# Mutating a nanobody against a PDZ domain of human KIAA0147

The surface covered by this nanobody ran from a groove between a strand and a helix, across a neighbouring strand, to an exposed loop. It belonged to a PDZ domain of human KIAA0147, also known as Scribble. CDR3 occupied the groove, CDR1 faced the strands, and CDR2 lay against the loop.

Target sequence: GSSGSSGRHVACLARSERGLGFSIAGGKGSTPYRAGDAGIFVSRIAEGGAAHRAGTLQVGDRVLSINGVDVTEARHDHAVSLLTAASPTIALLLEREAGSGPSSG

Starting nanobody: QVQLVETGGGLVQAGGSLRLSCAASGNILDFDRLGWYRQAPGKQRELVAAIFVSGITNYADSVQGRFTISRDNAKNAVYLQMNSLTPEDTAVYFCNAKDDGGILGREARNYWGQGTQVTVSS

A model of the two together, with the target as the first chain:
């Protein structure tokens, strides 16, 4: 059966002078984050940054869309350009696997 | 600026092992990804192994199961353990440190070492 701990959620971040405060890995054209998986994942949350203070992202979250743009088959560079575009807020659709315990950084 | 210095290369017989080391002058945890690449004569540089700041690793198909990338944060160093070497592994091996910068509100960084020669004889 389905479980509430596995699924999708939205993280909304306000851009600051120090950016969004997280990093991504994977995507087409870049080294995969997980073997055999070309998906884009949150690879780091910078301590004290916007993502860390919001508390809605975890390392290992799969990024499904950025401000409504599907990135599930996107190139790494395309996802970076979407995240660095001059938008005051960024909405991320994320997927988190059940049983993957978050690791506090 | 960050300097990367590779050591541990050399001549080894097929089936043997080597351990490469990459010493960094700057904090390796500041980069999103650390990696080892190699370039054989007349070929393009190719990824061998990567380790992300999260600790997740990834390997080229040709070295999967034989090579292991690791890091020692206290010594600010990255390693590549190479086992079951074959002549096809002969190449110059380069250490790489990279991040995308822009999402973090800074400039992207991409640093390379000067390389260390690995030669595998039959």
């Amino acid at each position: 059966g389905s479980s509430g701990s596995s699924g999708r959620h939205v993280a909304c971040l306000a851009r600051s002078e120090r950016g969004l405060g997280f990093s991504i890995a994977g995507g087409k054209g870049s080294t995969p984050y997980r073997a055999g998986d070309a998906g884009i994942f949150v690879s780091r949350i910078a301590e004290g940054g916007a993502a860390h203070r919001a508390g809605t992202l975890q390392v290992g979250d799969r990024v499904l869309s950025i401000n409504g743009v599907d990135v599930t088959e996107a190139r790494h560079d395309h996802a970076v350009s979407l995240l660095t575009a001059a938008s005051p807020t960024i909405a991320l659709l994320l997927e988190r696997e059940a049983g993957s315990g978050p690791s506090s950084g | 600026q960050v300097q990367l210095v590779e050591t541990g290369g050399g001549l080894v017989q097929a089936g043997g092992s080597l351990r490469l080391s990459c010493a960094a002058s700057g904090n390796i945890l500041d980069f999103d990804r650390l990696g080892w690449y190699r370039q054989a004569p007349g070929k393009q540089r190719e990824l061998v192994a990567a380790i992300f700041v999260s600790g997740i690793t990834n390997y080229a198909d040709s070295v999967q199961g034989r090579f292991t990338i690791s890091r020692d944060n206290a010594k600010n160093a990255v390693y590549l353990q190479m086992n079951s070497l074959t002549p096809e592994d002969t190449a110059v091996y380069f250490c790489n440190a990279k991040d995308d910068g822009g999402i973090l509100g800074r400039e992207a960084r991409n640093y390379w070492g000067q390389g260390t020669q690995v030669t595998v004889s039959s």

All structures and binding effects here were computed from modelled interfaces, not measured. Each variant was built on, and compared with, the best design so far, called the incumbent. Mutations always refer to the nanobody, whose numbering is sequential along the chain.

## 1. Ile103Thr

Ile103 of CDR3 sat in the groove against target Leu20, Phe22, Ile24, Val80 and Leu83, with a backbone hydrogen bond to Leu20. Replacing it with threonine was predicted to boost binding, and this variant became the incumbent.

Thr103 kept the Leu20 bond and the Leu83 contact while adding hydrogen bonds to the backbone of target Gly21 and Phe22. These polar contacts plausibly made up for the lost hydrophobic packing.

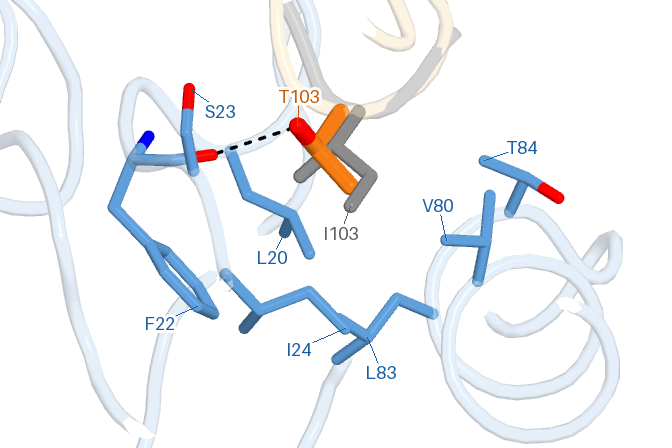
Ile103Thr near target Leu20, Phe22 and Leu83, with the old side chain gray, the new one orange and target residues blue. Throughout, dashed lines are the polar contacts of just the one model drawn; only those that persist from model to model count as bonds in the text.

## 2. Leu29Ser and Arg33Gln

In CDR1, the backbone of Leu29 hydrogen-bonded to target Arg44, and Arg33 hydrogen-bonded to target Ser30. With both mutations, the modelled interaction got stronger, and the pair was carried forward.

Ser29 had no lasting contact with the target, while Gln33 hydrogen-bonded to target Thr31. A neutral amide may suit this loop better than a long, charged arginine, although the variant could not separate the two mutations.

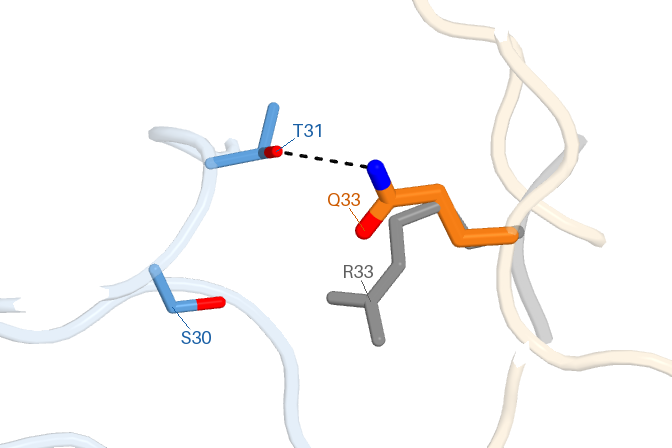
Arg33Gln beside target Ser30 and Thr31.

## 3. Asn58Gly and Thr103Asn

Asn58 of CDR2 hydrogen-bonded to the backbone of target Pro32, while Thr103 bonded to the backbone lining the groove. The double mutant was far inferior by the score.

It could not be placed reliably on the target. Glycine removed a hydrogen-bonding side chain and asparagine lacked threonine's branched shape, so either could have been responsible.

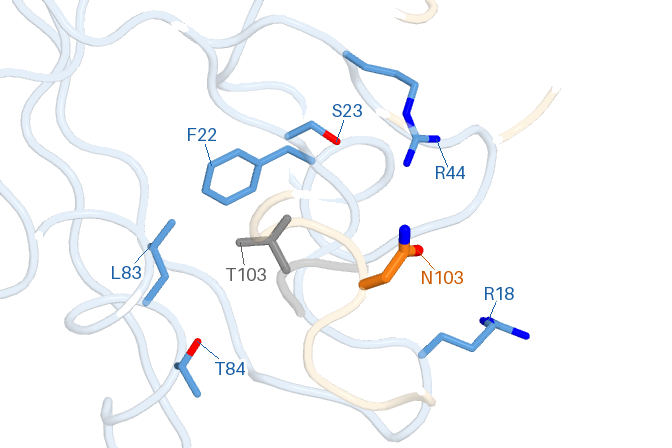
Thr103Asn with target Phe22, Ser23, Leu83 and Thr84.

## 4. Phe31Gln and Leu104Gly

Phe31 of CDR1 made a backbone hydrogen bond to target Arg44, and Leu104 of CDR3 rested on target Gly21 and Phe22. Together, these mutations were predicted to diminish binding sharply.

Gln31 made no persistent contact, and Gly104 only grazed target Arg18 and Phe22. Removing leucine's nonpolar cover from the groove's edge was a likely cost, though the change at 31 may have added to it.

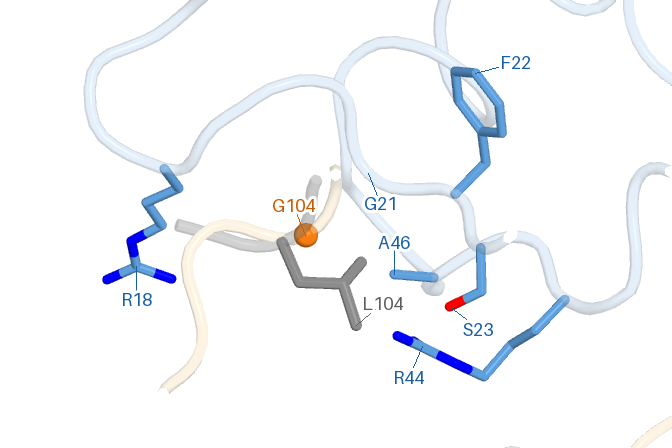
Leu104Gly near target Arg18, Gly21 and Phe22.

## 5. Asn58Glu and Gly105Phe

This variant altered Asn58, the partner of target Pro32, and Gly105 of CDR3, which brushed the target loop of Glu17, Arg18 and Gly19. The modelled interaction became much weaker.

No dependable binding arrangement emerged. Glutamate cannot donate a hydrogen bond to a backbone carbonyl as asparagine can, and phenylalanine might have crowded the loop, but both explanations remained conjecture.

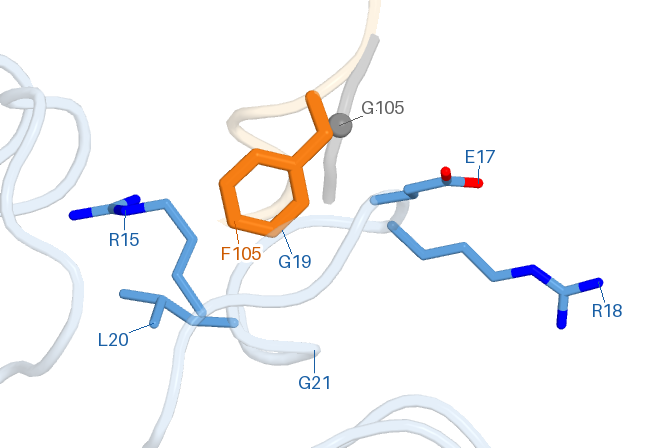
Gly105Phe, laid onto the earlier design's pose, by target Glu17, Arg18 and Gly19.

## 6. Phe52Tyr and Leu104Ile

Phe52 of CDR2 nestled against target Ala25, Thr31, Pro32 and Tyr33, while Leu104 covered target Gly21 and Phe22. The new pair scored far below the incumbent.

Again the position of the nanobody was uncertain. Although both mutations were chemically conservative, an added hydroxyl or a shifted branch point could have disturbed a close fit.

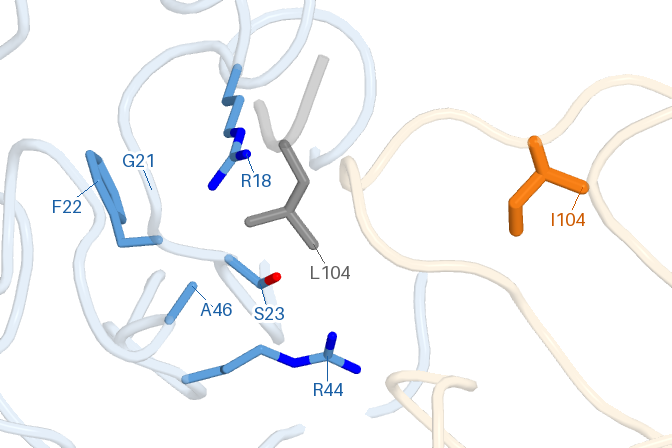
Leu104Ile, laid onto the earlier design's pose, next to target Gly21, Phe22 and Ser23.

## 7. Val53Trp and Thr103Ile

Val53 of CDR2 leaned on target Arg44, and Thr103 held its backbone bonds in the groove and touched target Leu83. This combination was superior by the score and took over as the incumbent.

Trp53 also lay against Arg44, where a broad aromatic ring could favor a cation–π interaction. Ile103 gave up the bonds to target Gly21 and Phe22 but regained packing on Leu20, Ile24 and Val80, and nanobody Asn58 picked up a contact with target Thr31. Since threonine had earlier outscored isoleucine, tryptophan was a plausible source of the gain, but it was never tested alone.

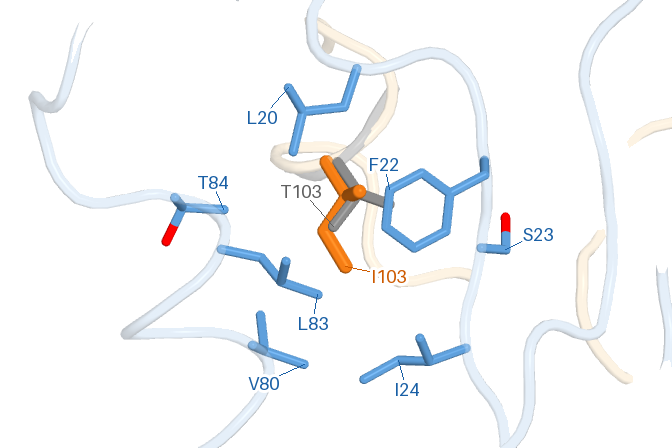
Thr103Ile among target Leu20, Ile24, Val80 and Leu83.

## 8. Asn58Trp and Ile103Trp

Asn58 now touched target Thr31 and Pro32 as well as bonding to the Pro32 backbone, and Ile103 filled the groove. Putting tryptophan at both positions was predicted to diminish binding.

Trp58 kept the packing but lost the hydrogen bond. Trp103 bonded to the backbone of target Leu20 and Gly21, but packed against Phe22 and Ser23 instead of the groove's aliphatic residues. Nanobody Asp100 and Leu104 also lost some packing, suggesting that the large ring displaced CDR3.

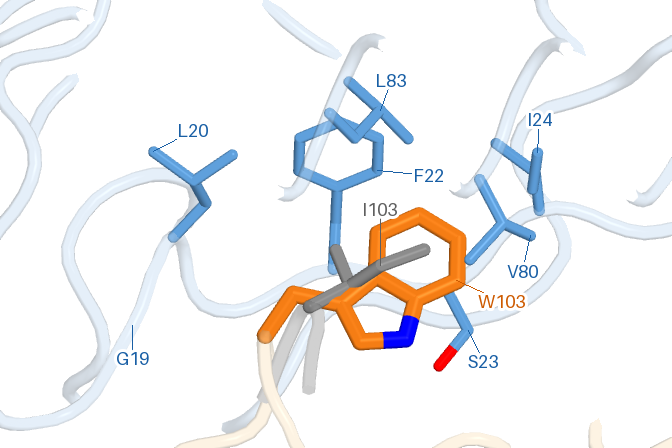
Ile103Trp with target Leu20, Phe22, Ser23 and Leu83.

## 9. Phe31Ile

In this incumbent, Phe31 made only glancing contact with target Arg44. With isoleucine in its place, the modelled interaction got weaker.

Ile31 had no consistent target contact. So small a change hardly explained the result, and phenylalanine may instead have supported the shape of CDR1.

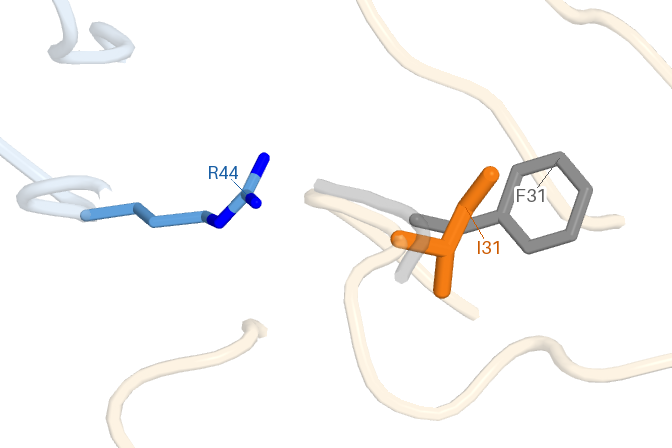
Phe31Ile near target Arg44.

## 10. Gly102Lys

Gly102 of CDR3 lay just within reach of Thr84 on the target helix. Lysine left predicted binding essentially unchanged, and the incumbent stayed.

Lys102 likewise only skimmed Thr84. The side chain probably pointed toward solvent, where it had room but no useful partner.

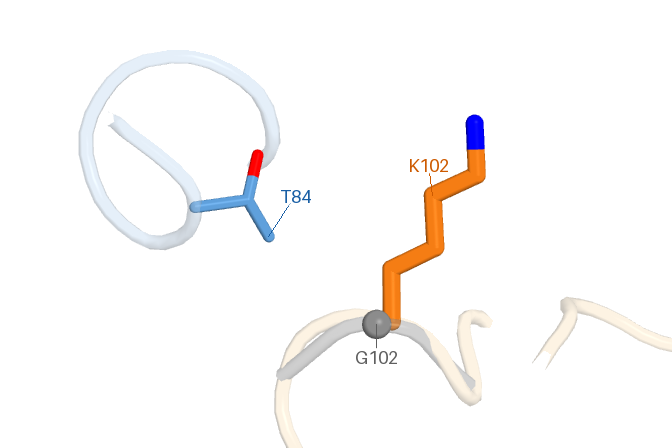
Gly102Lys beside target Thr84.

## 11. Asp32Ser

Asp32 of CDR1 hydrogen-bonded to target Ser23 and formed a salt bridge with target Arg44. The serine variant proved greatly inferior by the score.

Ser32 preserved the hydrogen bond but could not form the salt bridge, and nanobody Asn58 lost its packing on target Thr31. As a single mutation, this pointed to the negative charge facing Arg44 as an important part of the interface.

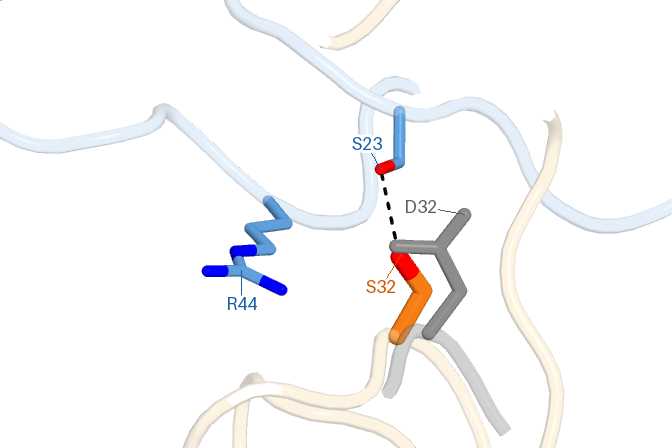
Asp32Ser with target Ser23 and Arg44.

## 12. Leu104Glu and Gly105Trp

Leu104 lay over target Gly21 and Phe22, while its neighbour Gly105 lightly touched the target loop around Arg18. Changing both weakened the modelled interaction.

Glu104 made only marginal contact with Arg18. Trp105 reached Val80 and Thr84 on the target helix, but nanobody Ile103 stopped packing on target Leu20. The new helix contacts apparently did not repay the losses along the groove.

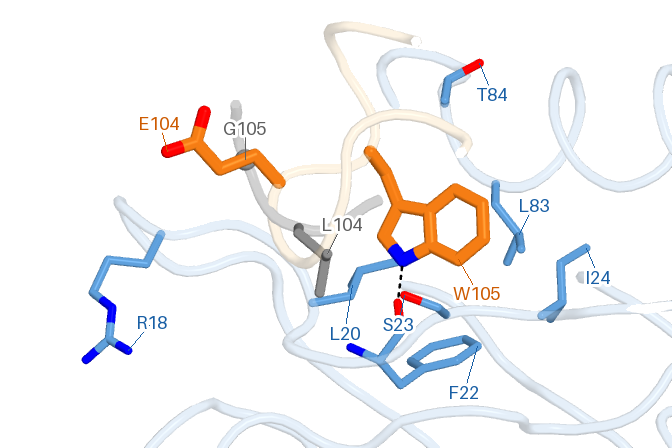
Leu104Glu and Gly105Trp around target Arg18, Phe22, Leu83 and Thr84.

## 13. Ser54Asn and Gly105Ser

Ser54 of CDR2 hydrogen-bonded to target Tyr33, and Gly105 skirted target Glu17, Arg18 and Gly19. A large drop in predicted binding followed the two mutations.

Yet Asn54 kept the Tyr33 bond and reached target Val59, while Ser105 bonded to the backbone of Glu17 and Gly19 and packed on Arg18. Packing on target Thr31 passed from nanobody Asn58 to Gln33. These contacts did not explain the drop; one possibility was that CDR3 needed glycine's backbone freedom.

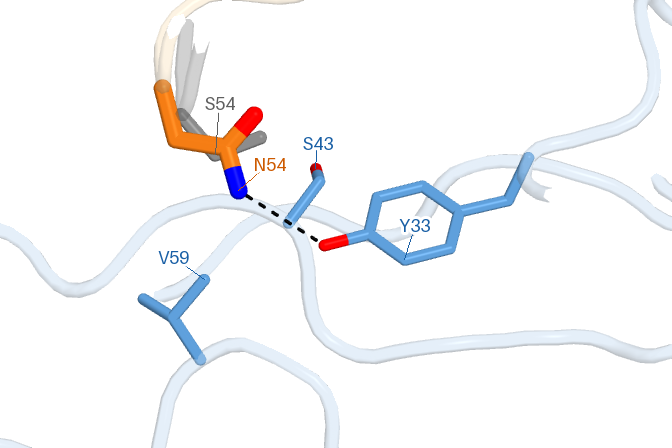
Ser54Asn near target Tyr33, Ser43 and Val59.

## 14. Ala50Gly

Ala50 of CDR2 had a faint contact with target Thr31. Trimming it to glycine was predicted to diminish binding.

That contact faded, and the distant nanobody Asp100 no longer packed on target His76. The methyl group may have steadied the nanobody's binding face, since glycine leaves a gap and makes a strand more flexible.

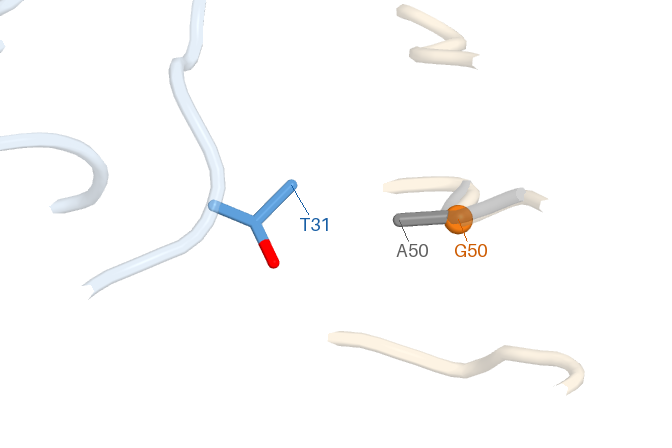
Ala50Gly next to target Thr31.

## 15. Phe52His

Phe52 was cradled by target Ala25, Thr31, Pro32 and Tyr33. Histidine made the modelled interaction far weaker.

His52 still touched Thr31 and Tyr33 and gained a hydrogen bond to the Pro32 backbone, but lost its packing on Ala25 and Pro32. The site seemed to prefer a fully nonpolar ring, a reading also consistent with the earlier tyrosine-containing variant.

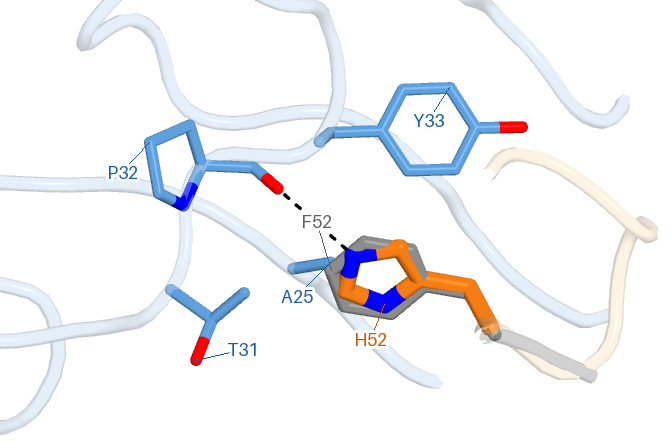
Phe52His against target Ala25, Thr31, Pro32 and Tyr33.

## 16. Arg106Asp

Arg106 of CDR3 placed a positive charge close to target Arg44, itself positive. Reversing the charge gave a variant inferior by the score.

Asp106 found no stable partner, while nanobody Asn58 and Asp100 lost packing on target Thr31 and Val80, respectively. Removing the apparent repulsion was not enough, perhaps because arginine helped organize CDR3.

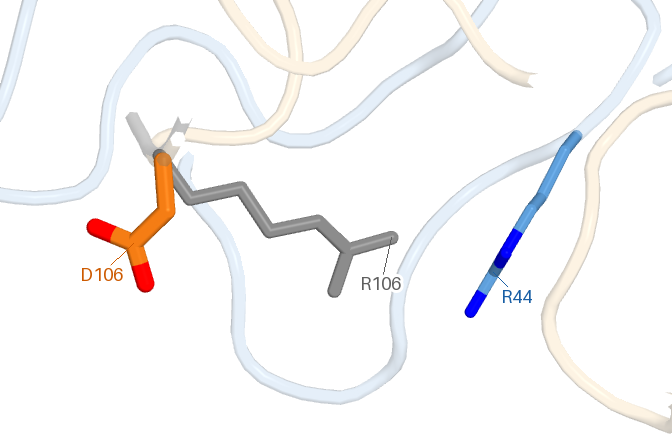
Arg106Asp near target Arg44.

## 17. Gln33Arg

Gln33 hydrogen-bonded to target Thr31. Restoring the original arginine was predicted to diminish binding.

Arg33 kept that bond and also packed on Thr31, but nanobody Asp100 lost its packing on target His76 and Val80. The longer, charged side chain may have shifted CDR3 away from the helix. This single reversal supported a contribution from glutamine to the gain in variant 2.

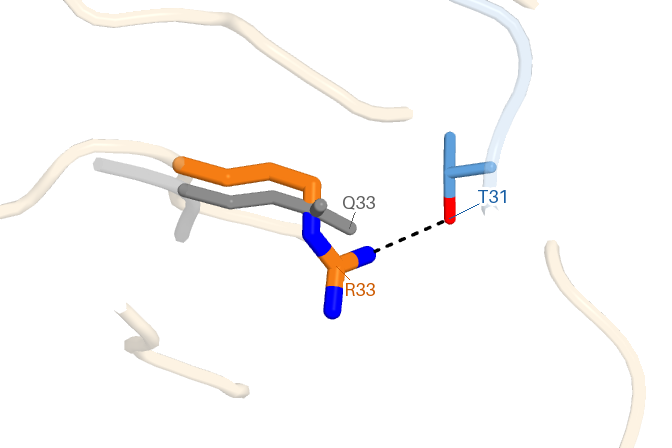
Gln33Arg beside target Thr31.

## What the predictions favored for this target

The best design was variant 7, which differed from the start by Leu29Ser, Arg33Gln and Val53Trp. It was far superior to the starting nanobody by the score, and its interface was modelled with confidence.

Final nanobody: QVQLVETGGGLVQAGGSLRLSCAASGNISDFDQLGWYRQAPGKQRELVAAIFWSGITNYADSVQGRFTISRDNAKNAVYLQMNSLTPEDTAVYFCNAKDDGGILGREARNYWGQGTQVTVSS

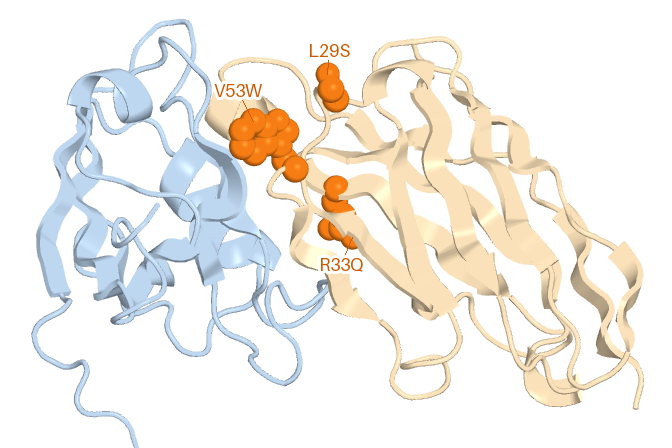
The final complex, with the target pale blue, the nanobody pale orange and side chains that differ from the start as orange spheres.

In the groove, the predictions favored a compact, branched residue at nanobody position 103: isoleucine for packing or threonine for backbone hydrogen bonds. Beside it, Leu104 covered target Gly21 and Phe22, and Asp100 engaged target His76 and Val80. Every variant that replaced Leu104 or Gly105 scored lower, though always with a second mutation present.

Around target Arg44, they favored negative charge at nanobody position 32. The final design added a salt bridge from Asp30 and the aromatic face of Trp53.

At the target loop from Thr31 to Tyr33, they favored nonpolar Phe52 and neutral Gln33 on the nanobody, with Ser54 and Asn58 supplying hydrogen bonds and Leu47 and Ile56 adding packing.

The changes to avoid were removing the charge at 32, placing a polar ring at 52 and, less certainly, adding bulk at 103. Nanobody Phe31, Ala50 and Arg106 were also best retained, despite contacts that looked slight or unfavorable.